# Mutating an antibody Fv against a BolA/IbaG family protein

The target is a BolA/IbaG family iron-sulfur metabolism protein from Pseudomonadota.

Target sequence: MAVDEKTLYSALEAHFKDAVITLVDTAGDNDHWAASITSSAFQGKSRIMQHRMVQDAVKHLQIHALSITTKTP

Starting Fv, numbered sequentially along each chain: VH: QVQLVQSGAEVKKPGASVKVSCKASGYTFTGYYMHWVRQAPGQGLEYMGWIDPEDGDTNYAQKFQGRVTMTRDTSISTVYMEVRRLRSDDTAVYYCATRVYPLDVWGQGTLVTVSS VL: DIVMTQSPSSLSASVGDRVTITCRASQNVDKAVHWYQHEPGKAPKLLIYAADRLAGGVTSRFSGSGSGTDFTLTISTLQPEDFATYYCLQPFYGPYTFGGGTKVDIK

Structure prediction before any mutation:
């Protein structure tokens, strides 16, 4: 499903309230997104778990293509 | 429209406490941290801390640990920030702020004057 | 605490000038730096987030760059409404910290 930047950002922000978030619409179609999320919530979590946390935060949006980068402060 | 409205100016004596309110509207109150920032006359901006209105969790800058308490009342979408044991150098304009992408929203500021 | 060192602390400039303000973090903060404009008597205004992303409703005369420890705010063509004090903020490590500010005055 196509999702605009505000909707995707808001879903991430609501789940990761401390995060610094950047989004790139890689194809300009609201259907292919790259997200970078820096959050203390990732501390002590494996990379797999960090990505799972992000996927869980946005799964209700049914995004077609989402590339995730997670960073721990 | 996202809006933060703060309580009015306060004049206090050293040793007293002040409690500033910040009422939010136009967004999901519990979805975003509320931040507090102050500016003393002739000084720069100073970060004080945040509260998560969802669960009441807080994080205070070390300078304010033990003197500042932030609370919220979700039924009226309001955050409170209290500074205890006021000193003259606590004289400042106090701001609440939140970020609801793409907007960065600040309250109008509350002047707290501490004078003997 | 992470110290954010801004320079210069003040500068004088004319309308039309290109203005560059720097901020140095005492530790690596990745791209987690925000820039604010503050006029006396008004609330601060977010200009740039995540080092180089323009905030909503902000004129493209403002731009940001940097990563790690060194960050720059640039005003490409200074306008009368840009005479204000500018602050960097790191929201990477708690407690969040502001830089000391850069006052931009009319020459």
């Amino acid at each position: 499903m196509a999702v605009d930047e505000k909707t995707l950002y808001s879903a991430l922000e609501a789940h990761f309230k401390d995060a610094v978030i950047t989004l790139v619409d890689t194809a300009g179609d609201n259907d292919h997104w790259a997200a970078s999320i820096t959050s203390s919530a990732f501390q002590g979590k494996s990379r797999i778990m960090q990505h799972r946390m992000v996927q869980d935060a946005v799964k209700h949006l049914q995004i077609h293509a989402l590339s995730i980068t997670t960073k721990t402060p | 429209q996202v809006q933060l409205v703060q309580s009015g100016a306060e004049v206090k004596k050293p040793g007293a406490s002040v409690k500033v309110s910040c009422k939010a509207s136009g967004y999901t109150f519990t979805g975003y941290y509320m931040h507090w920032v102050r500016q003393a006359p002739g000084q720069g901006l100073e970060y004080m801390g945040w509260i998560d209105p969802e669960d009441g969790d807080t994080n205070y800058a070390q300078k304010f640990q033990g003197r500042v308490t932030m609370t919220r009342d979700t039924s009226i979408s309001t955050v409170y920030m209290e500074v205890r044991r006021l000193r003259s150098d606590d004289t400042a304009v106090y701001y609440c702020a939140t970020r609801v992408y793409p907007l960065d929203v600040w309250g109008q500021g509350t002047l707290v004057t501490v004078s003997s | 605490d992470i110290v954010m060192t801004q320079s210069p602390s003040s500068l004088s400039a004319s309308v039309g000038d290109r203005v560059t303000i720097t901020c140095r973090a005492s530790q690596n903060v990745d791209k987690a730096v925000h820039w604010y404009q503050h006029e006396p008597g008004k609330a601060p205004k977010l200009l740039i987030y995540a080092a180089d992303r323009l905030a909503g409703g902000v004129t493209s005369r403002f731009s940001g760059s940097g990563s790690g420890t060194d960050f720059t705010l640039t005003i490409s063509t200074l306008q009368p409404e840009d005479f204000a004090t500018y602050y960097c903020l790191q929201p990477f490590y708690g407690p969040y910290t502001f830089g000391g500010g850069t006052k931009v005055d009319i020459k």

All structures and binding effects described here come from computation rather than measurement.

## Trial 1: VH Y101N and VL Y96W

VH Y101 lies against the target's helical residues E5, K6 and Y9 and hydrogen-bonds to E5, while VL Y96 only grazes target D18. The modelled interaction gets much weaker with these mutations, and no reliable pose emerges. Asparagine is probably too short to cover the helix as tyrosine does, though the bulkier tryptophan may also interfere.

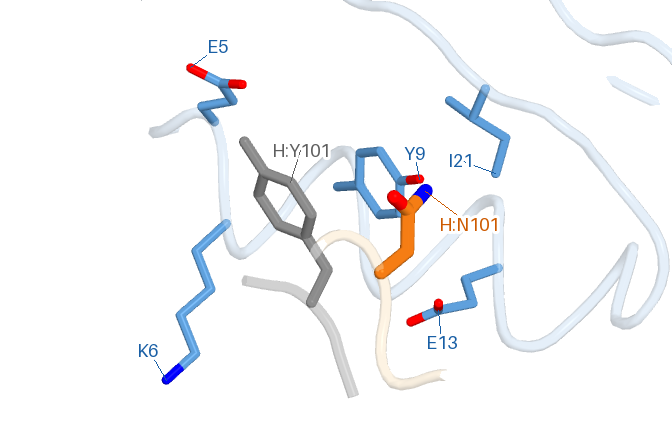
VH Y101N overlaid on the earlier pose, with the old side chain in gray, the new one in orange and target E5, K6, Y9 and E13 in blue. Dashes in these pictures mark polar contacts in a single prediction; the discussion ignores those that don't recur across predictions.

## Trial 2: VH E54R and VH R99S

VH E54 forms a salt bridge with target K17, and VH R99 hydrogen-bonds to target Y9. Changing both is predicted to be strongly deleterious. The variant cannot be placed with confidence, but arginine would plausibly repel the lysine that glutamate attracts, and serine may not reach Y9.

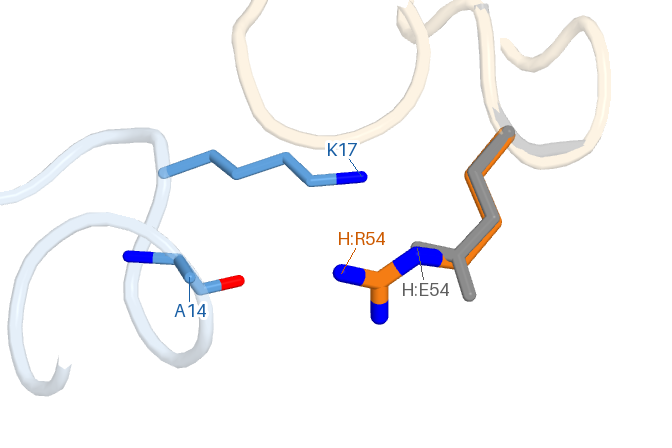
VH E54R overlaid on the earlier pose, beside target A14 and K17.

## Trial 3: VL A32S and VL A50T

VL A32 rests on target V20, and VL A50 lightly brushes target V20 and T22. The predicted effect is strongly negative, leaving the new contacts uncertain. Both mutations bring a hydroxyl toward a hydrophobic valine on a target strand, where it might lose water without gaining a hydrogen-bond partner.

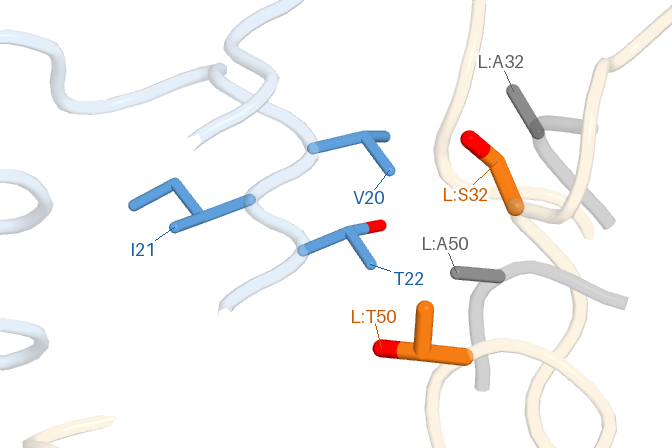
VL A32S and A50T near target V20, I21 and T22.

## Trial 4: VH T30Q and VH Y33F

VH T30 makes a backbone hydrogen bond to target K17, while VH Y33 sits against the target loop at K17 and D18. This pair is predicted to be highly deleterious, and it yields no dependable pose. The original contacts do not readily explain this, since glutamine keeps the backbone and phenylalanine keeps the ring.

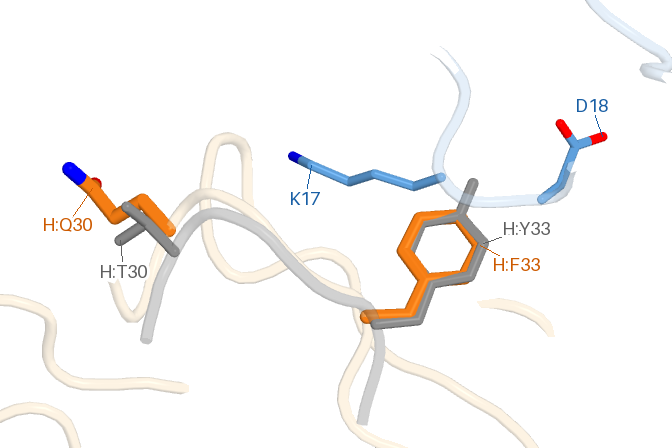
VH T30Q and Y33F beside target K17 and D18.

## Trial 5: VL Y49F and VL P91A

Framework residue VL Y49 skims target E5, Y9 and I21, and VL P91 in CDR-L3 just reaches target D18 and V20. With both replaced, the modelled interaction becomes far weaker and the binding geometry unclear. Such light contacts explain little, although removing a proline could loosen its loop.

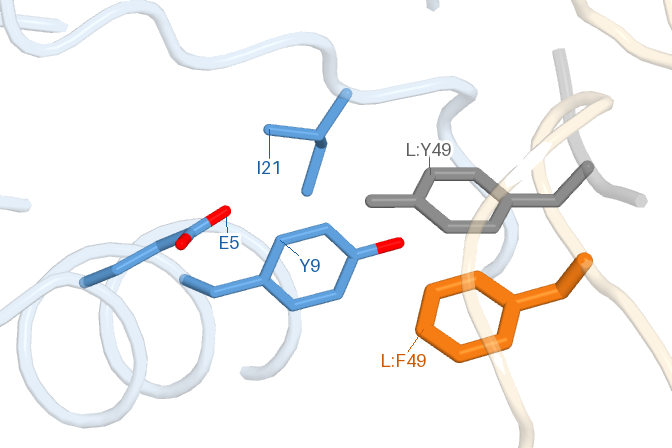
VL Y49F with target E5, Y9 and I21.

## Trial 6: VL D30Y, VL A32G and VL F92K

VL D30 lies against target K71 and forms a salt bridge with it. VL A32 meets target V20, and VL F92 covers target T38 and P73. Together, the mutations have a large negative predicted effect. No convincing complex results, perhaps because a charge pair and two nonpolar contacts are disturbed at once.

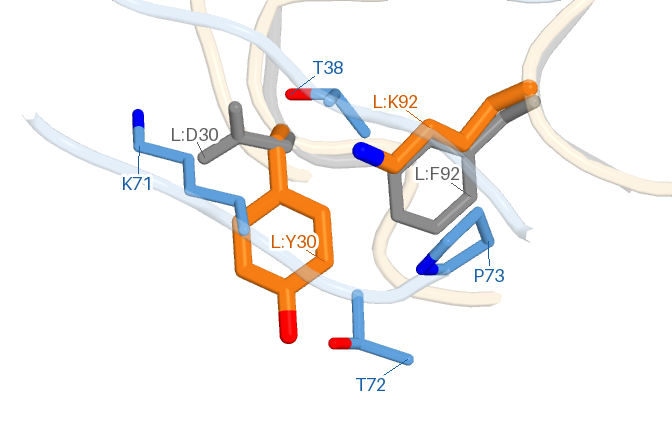
VL D30Y and F92K overlaid on the earlier pose, near target T38, K71, T72 and P73.

## Trial 7: VH G31Y and VL A32E

VH G31 makes glancing contact with target E13, A14 and K17, while VL A32 sits against target V20. The modelled interaction weakens sharply, with no trustworthy pose. Both side chains grow considerably, so crowding is a reasonable guess, and glutamate also puts a charge beside the valine.

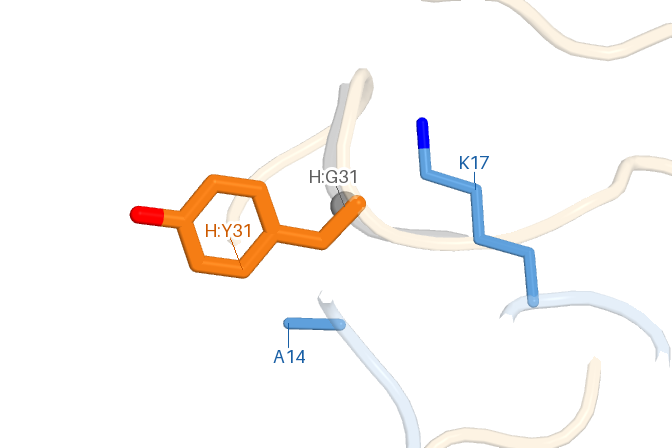
VH G31Y overlaid on the earlier pose, next to target A14 and K17.

## Trial 8: VH Y33R, VL Y49F and VL R53L

VH Y33 contacts target K17 and D18, and VL Y49 grazes target E5, Y9 and I21. VL R53 lies along target T22 and hydrogen-bonds to the backbone of target L23. The combination is predicted to be severely deleterious, and its contacts are unresolved. Leucine's side chain cannot supply that hydrogen bond, and arginine at VH 33 may repel K17.

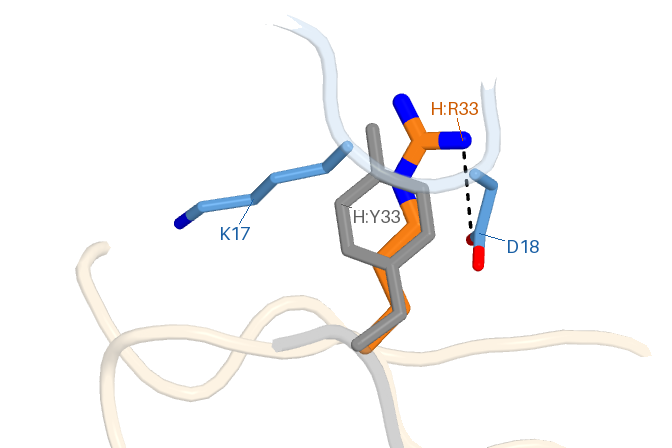
VH Y33R beside target K17 and D18.

## Trial 9: VH Y32Q, VL D30S and VL A50G

VH Y32 leans on target E13, VL D30 pairs with target K71, and VL A50 brushes target V20 and T22. The predicted effect of shrinking all three is very negative. Without a dependable pose, the lost salt bridge is a natural suspect, but reduced packing could matter too.

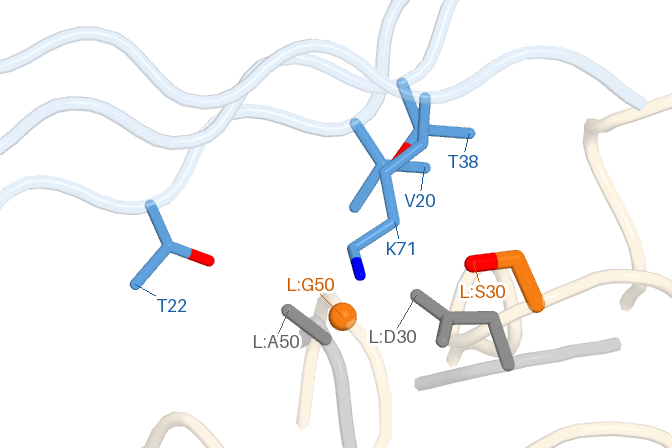
VL D30S and A50G with target V20, T22, T38 and K71.

## Trial 10: VH Y32W and VH Y33M

These neighbouring CDR-H1 tyrosines span the target's helix and loop, with VH Y32 on E13 and VH Y33 on K17 and D18. Replacing them makes the modelled interaction much weaker and its arrangement uncertain. Both replacements are large and hydrophobic, which suggests that bulk alone is not enough here.

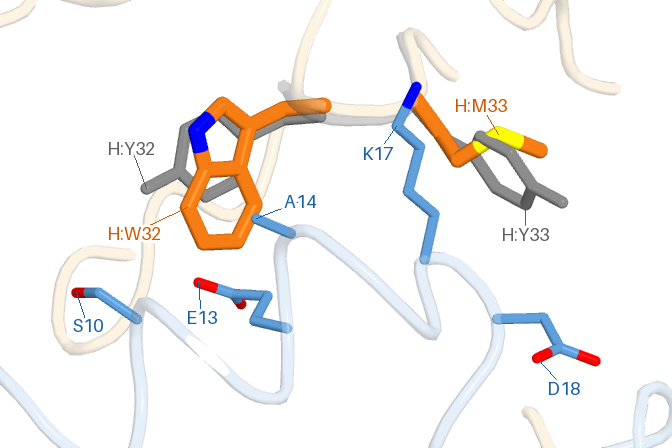
VH Y32W and Y33M overlaid on the earlier pose, near target E13, A14, K17 and D18.

## Trial 11: VH G31K and VH Y101G

VH G31 sits at the fringe of target E13, A14 and K17, whereas VH Y101 engages target E5, K6 and Y9 closely. The mutations are predicted to be strongly deleterious, and the Fv finds no clear placement. Glycine removes both the ring and its hydroxyl, a likely cost, while the added lysine may be unwelcome near K17.

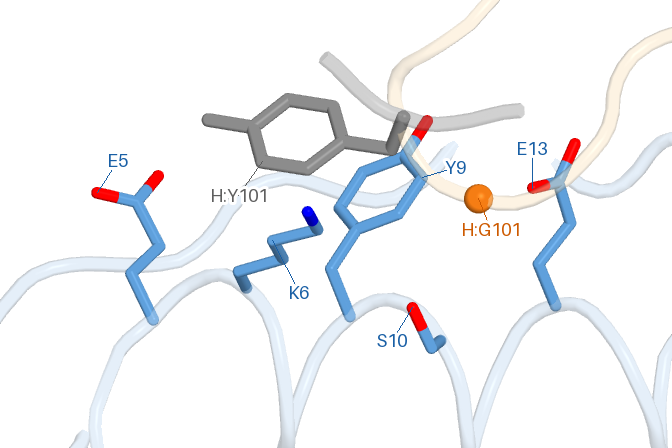
VH Y101G with target E5, K6, Y9, S10 and E13.

## Trial 12: VH Y32S and VH Y101G

Both tyrosines rest on the target helix, VH Y32 at E13 and VH Y101 at E5, K6 and Y9. Their replacement has a large negative predicted effect. New contacts cannot be assigned reliably, but losing two rings probably leaves much of the helix uncovered.

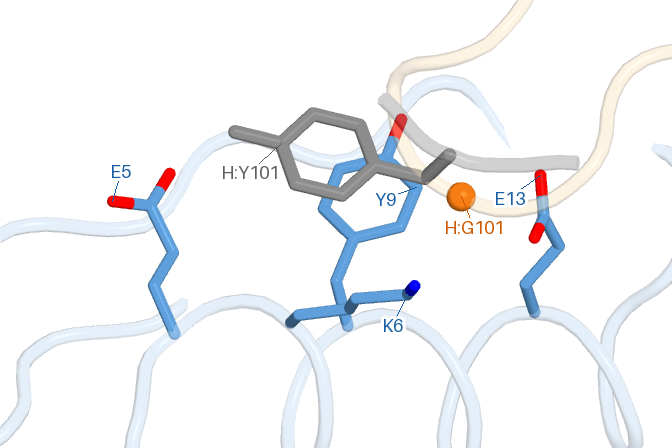
VH Y101G overlaid on the earlier pose, beside target E5, K6, Y9 and E13.

## Trial 13: VH G31S, VH Y32H and VL F92M

The running best is still the starting design. In it, VH G31 grazes target E13, A14 and K17, VH Y32 contacts E13, and VL F92 covers target T38 and P73. This set is predicted to be beneficial, and all three mutations enter the running best.

Serine keeps the same light contacts, histidine still rests on E13, and methionine retains P73 but loses its packing against T38. These contacts do not explain the gain. A compact, polar ring may suit the glutamate better, but no single mutation can take the credit.

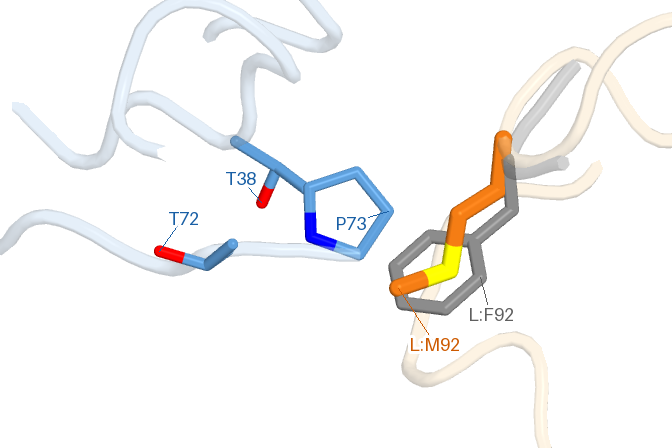
VL F92M near target T38, T72 and P73.

## Trial 14: VL P91R and VL Y93W

VL P91 lightly touches target D18 and V20, and VL Y93 lies against target P73. Relative to the new running best, the modelled interaction gets weaker, so neither mutation is kept. Arginine gains a hydrogen bond to the backbone of D18, and tryptophan stays on P73. The cost of losing proline's rigidity or fitting larger side chains may outweigh the added bond.

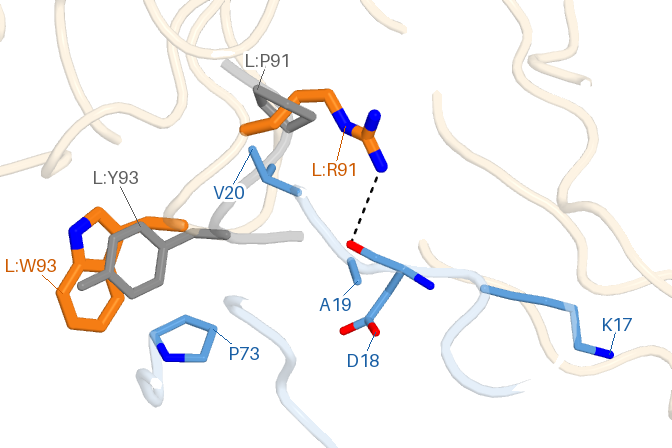
VL P91R and Y93W with target K17, D18, A19, V20 and P73.

## Trial 15: VH E54Y and VL D30Y

Each acidic residue forms a salt bridge, VH E54 with target K17 and VL D30 with target K71. Swapping both for tyrosine is predicted to be highly deleterious and gives no credible pose. A neutral ring can lie along a lysine, but it probably cannot make up for the lost charge attraction here.

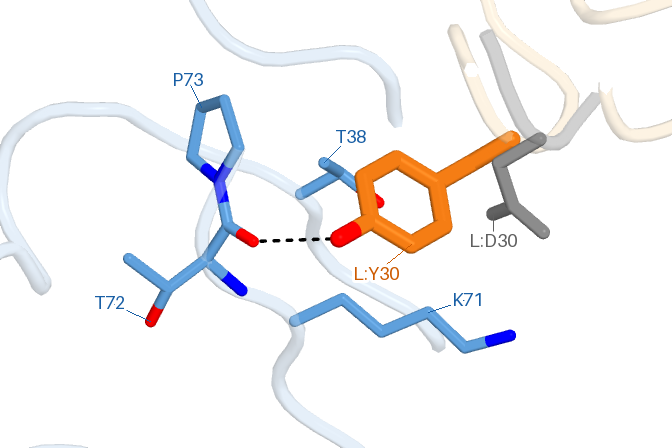
VL D30Y beside target T38, K71, T72 and P73.

## Trial 16: VH R99K and VL M92F

VH R99 hydrogen-bonds to target Y9, and VL M92, which here reverts to phenylalanine, contacts target P73. The predicted effect is positive, and both mutations pass into the running best.

Lysine only skims target Y9 and E13, without the hydrogen bond, while phenylalanine again covers target T38 as well as P73. In this design, VH Y101 also makes a backbone hydrogen bond to E13. Restored aromatic packing may help, or lysine may let CDR-H3 settle better against the helix; the trial cannot separate the two.

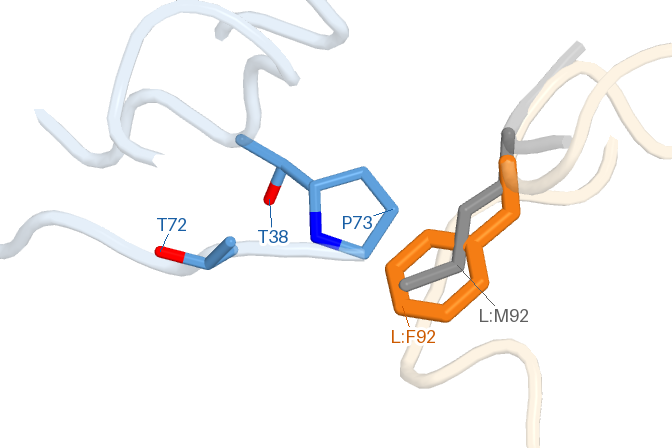
VL M92F near target T38, T72 and P73.

## Trial 17: VH D52E, VH Y101N and VL Y49R

VH D52 lies against target K17 in a salt bridge. VH Y101 covers target E5, K6 and Y9 and hydrogen-bonds to E5 and E13, while VL Y49 brushes target E5, Y9 and I21. The modelled interaction gets far weaker, with no well-defined pose. Losing the ring at VH 101 is a plausible cause, though a longer acid or a new framework charge could also disturb the fit.

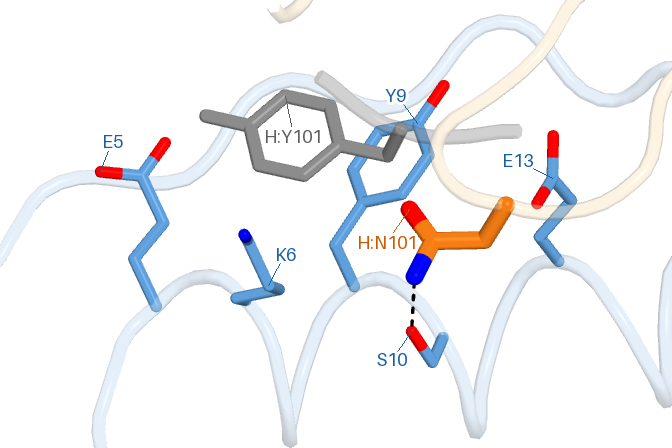
VH Y101N with target E5, K6, Y9, S10 and E13.

## Trial 18: VH Y101E and VL D30N

VH Y101 lies along the target helix and hydrogen-bonds to its E5 and E13, and VL D30 pairs with target K71. These mutations are predicted to be strongly deleterious, leaving the complex poorly defined. Glutamate may be repelled by the helix's acidic residues, and asparagine keeps aspartate's shape but lacks the charge for a salt bridge.

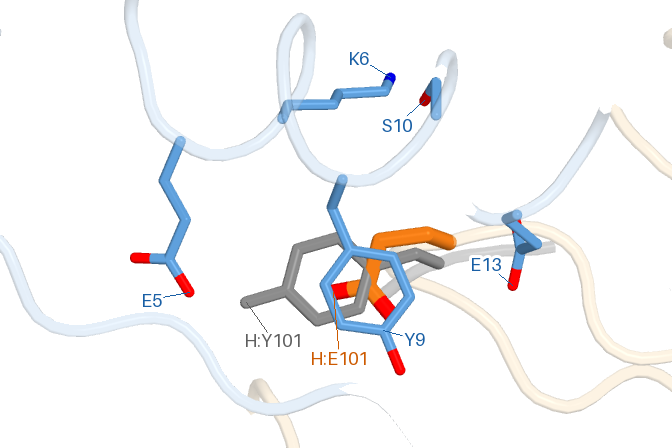
VH Y101E overlaid on the earlier pose, beside target E5, K6, Y9, S10 and E13.

## The final design: VH G31S, VH Y32H and VH R99K

The best design overall comes from trial 16. It carries three VH mutations, with VL back at its starting sequence. Its modelled interaction is much stronger than that of the starting design, although the predicted interface is only moderately confident.

Final sequence: VH: QVQLVQSGAEVKKPGASVKVSCKASGYTFTSHYMHWVRQAPGQGLEYMGWIDPEDGDTNYAQKFQGRVTMTRDTSISTVYMEVRRLRSDDTAVYYCATKVYPLDVWGQGTLVTVSS VL: DIVMTQSPSSLSASVGDRVTITCRASQNVDKAVHWYQHEPGKAPKLLIYAADRLAGGVTSRFSGSGSGTDFTLTISTLQPEDFATYYCLQPFYGPYTFGGGTKVDIK

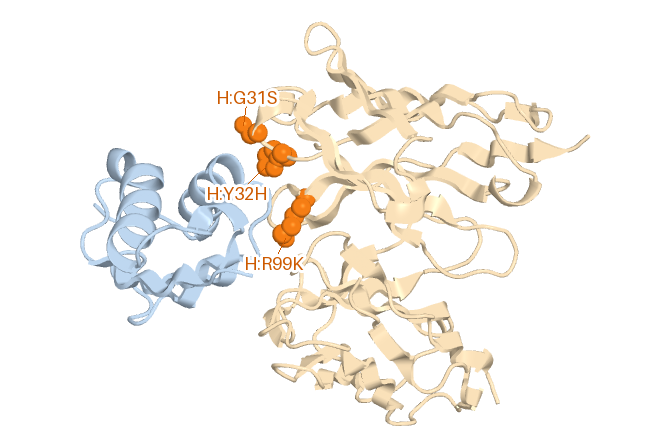
The whole complex, with the target in pale blue, the Fv in pale orange and the side chains that differ from the start as orange spheres.

## What this target wants from a binder

Every trial changes several residues, so the preferences at individual positions are inferences. Along the target helix, the predictions favor tyrosine at VH 101, with a ring to cover E5, K6 and Y9 and a hydroxyl to bond with E5. They also favor acids facing the target's lysines: VH D52 and E54 at K17, and VL D30 at K71.

Around these anchors, the preferred design keeps VH Y33 on target K17 and D18, the VH T30 backbone bonded to K17, and aromatic VL F92 and Y93 on target P73. Target V20 is met by small, nonpolar VL A32 together with VL H34, while VL R53 donates a hydrogen bond to the backbone of target L23. The predicted gains come with modest changes near target E13 and A14: a small serine at VH 31, which ends up resting on A14, a compact ring at VH 32 and a retained positive charge at VH 99.

The predictions disfavor combinations that strip the ring from VH 101, replace VH Y33, remove the acids facing the lysines, put a long or bulky side chain at VH 31, or make VL 32 polar.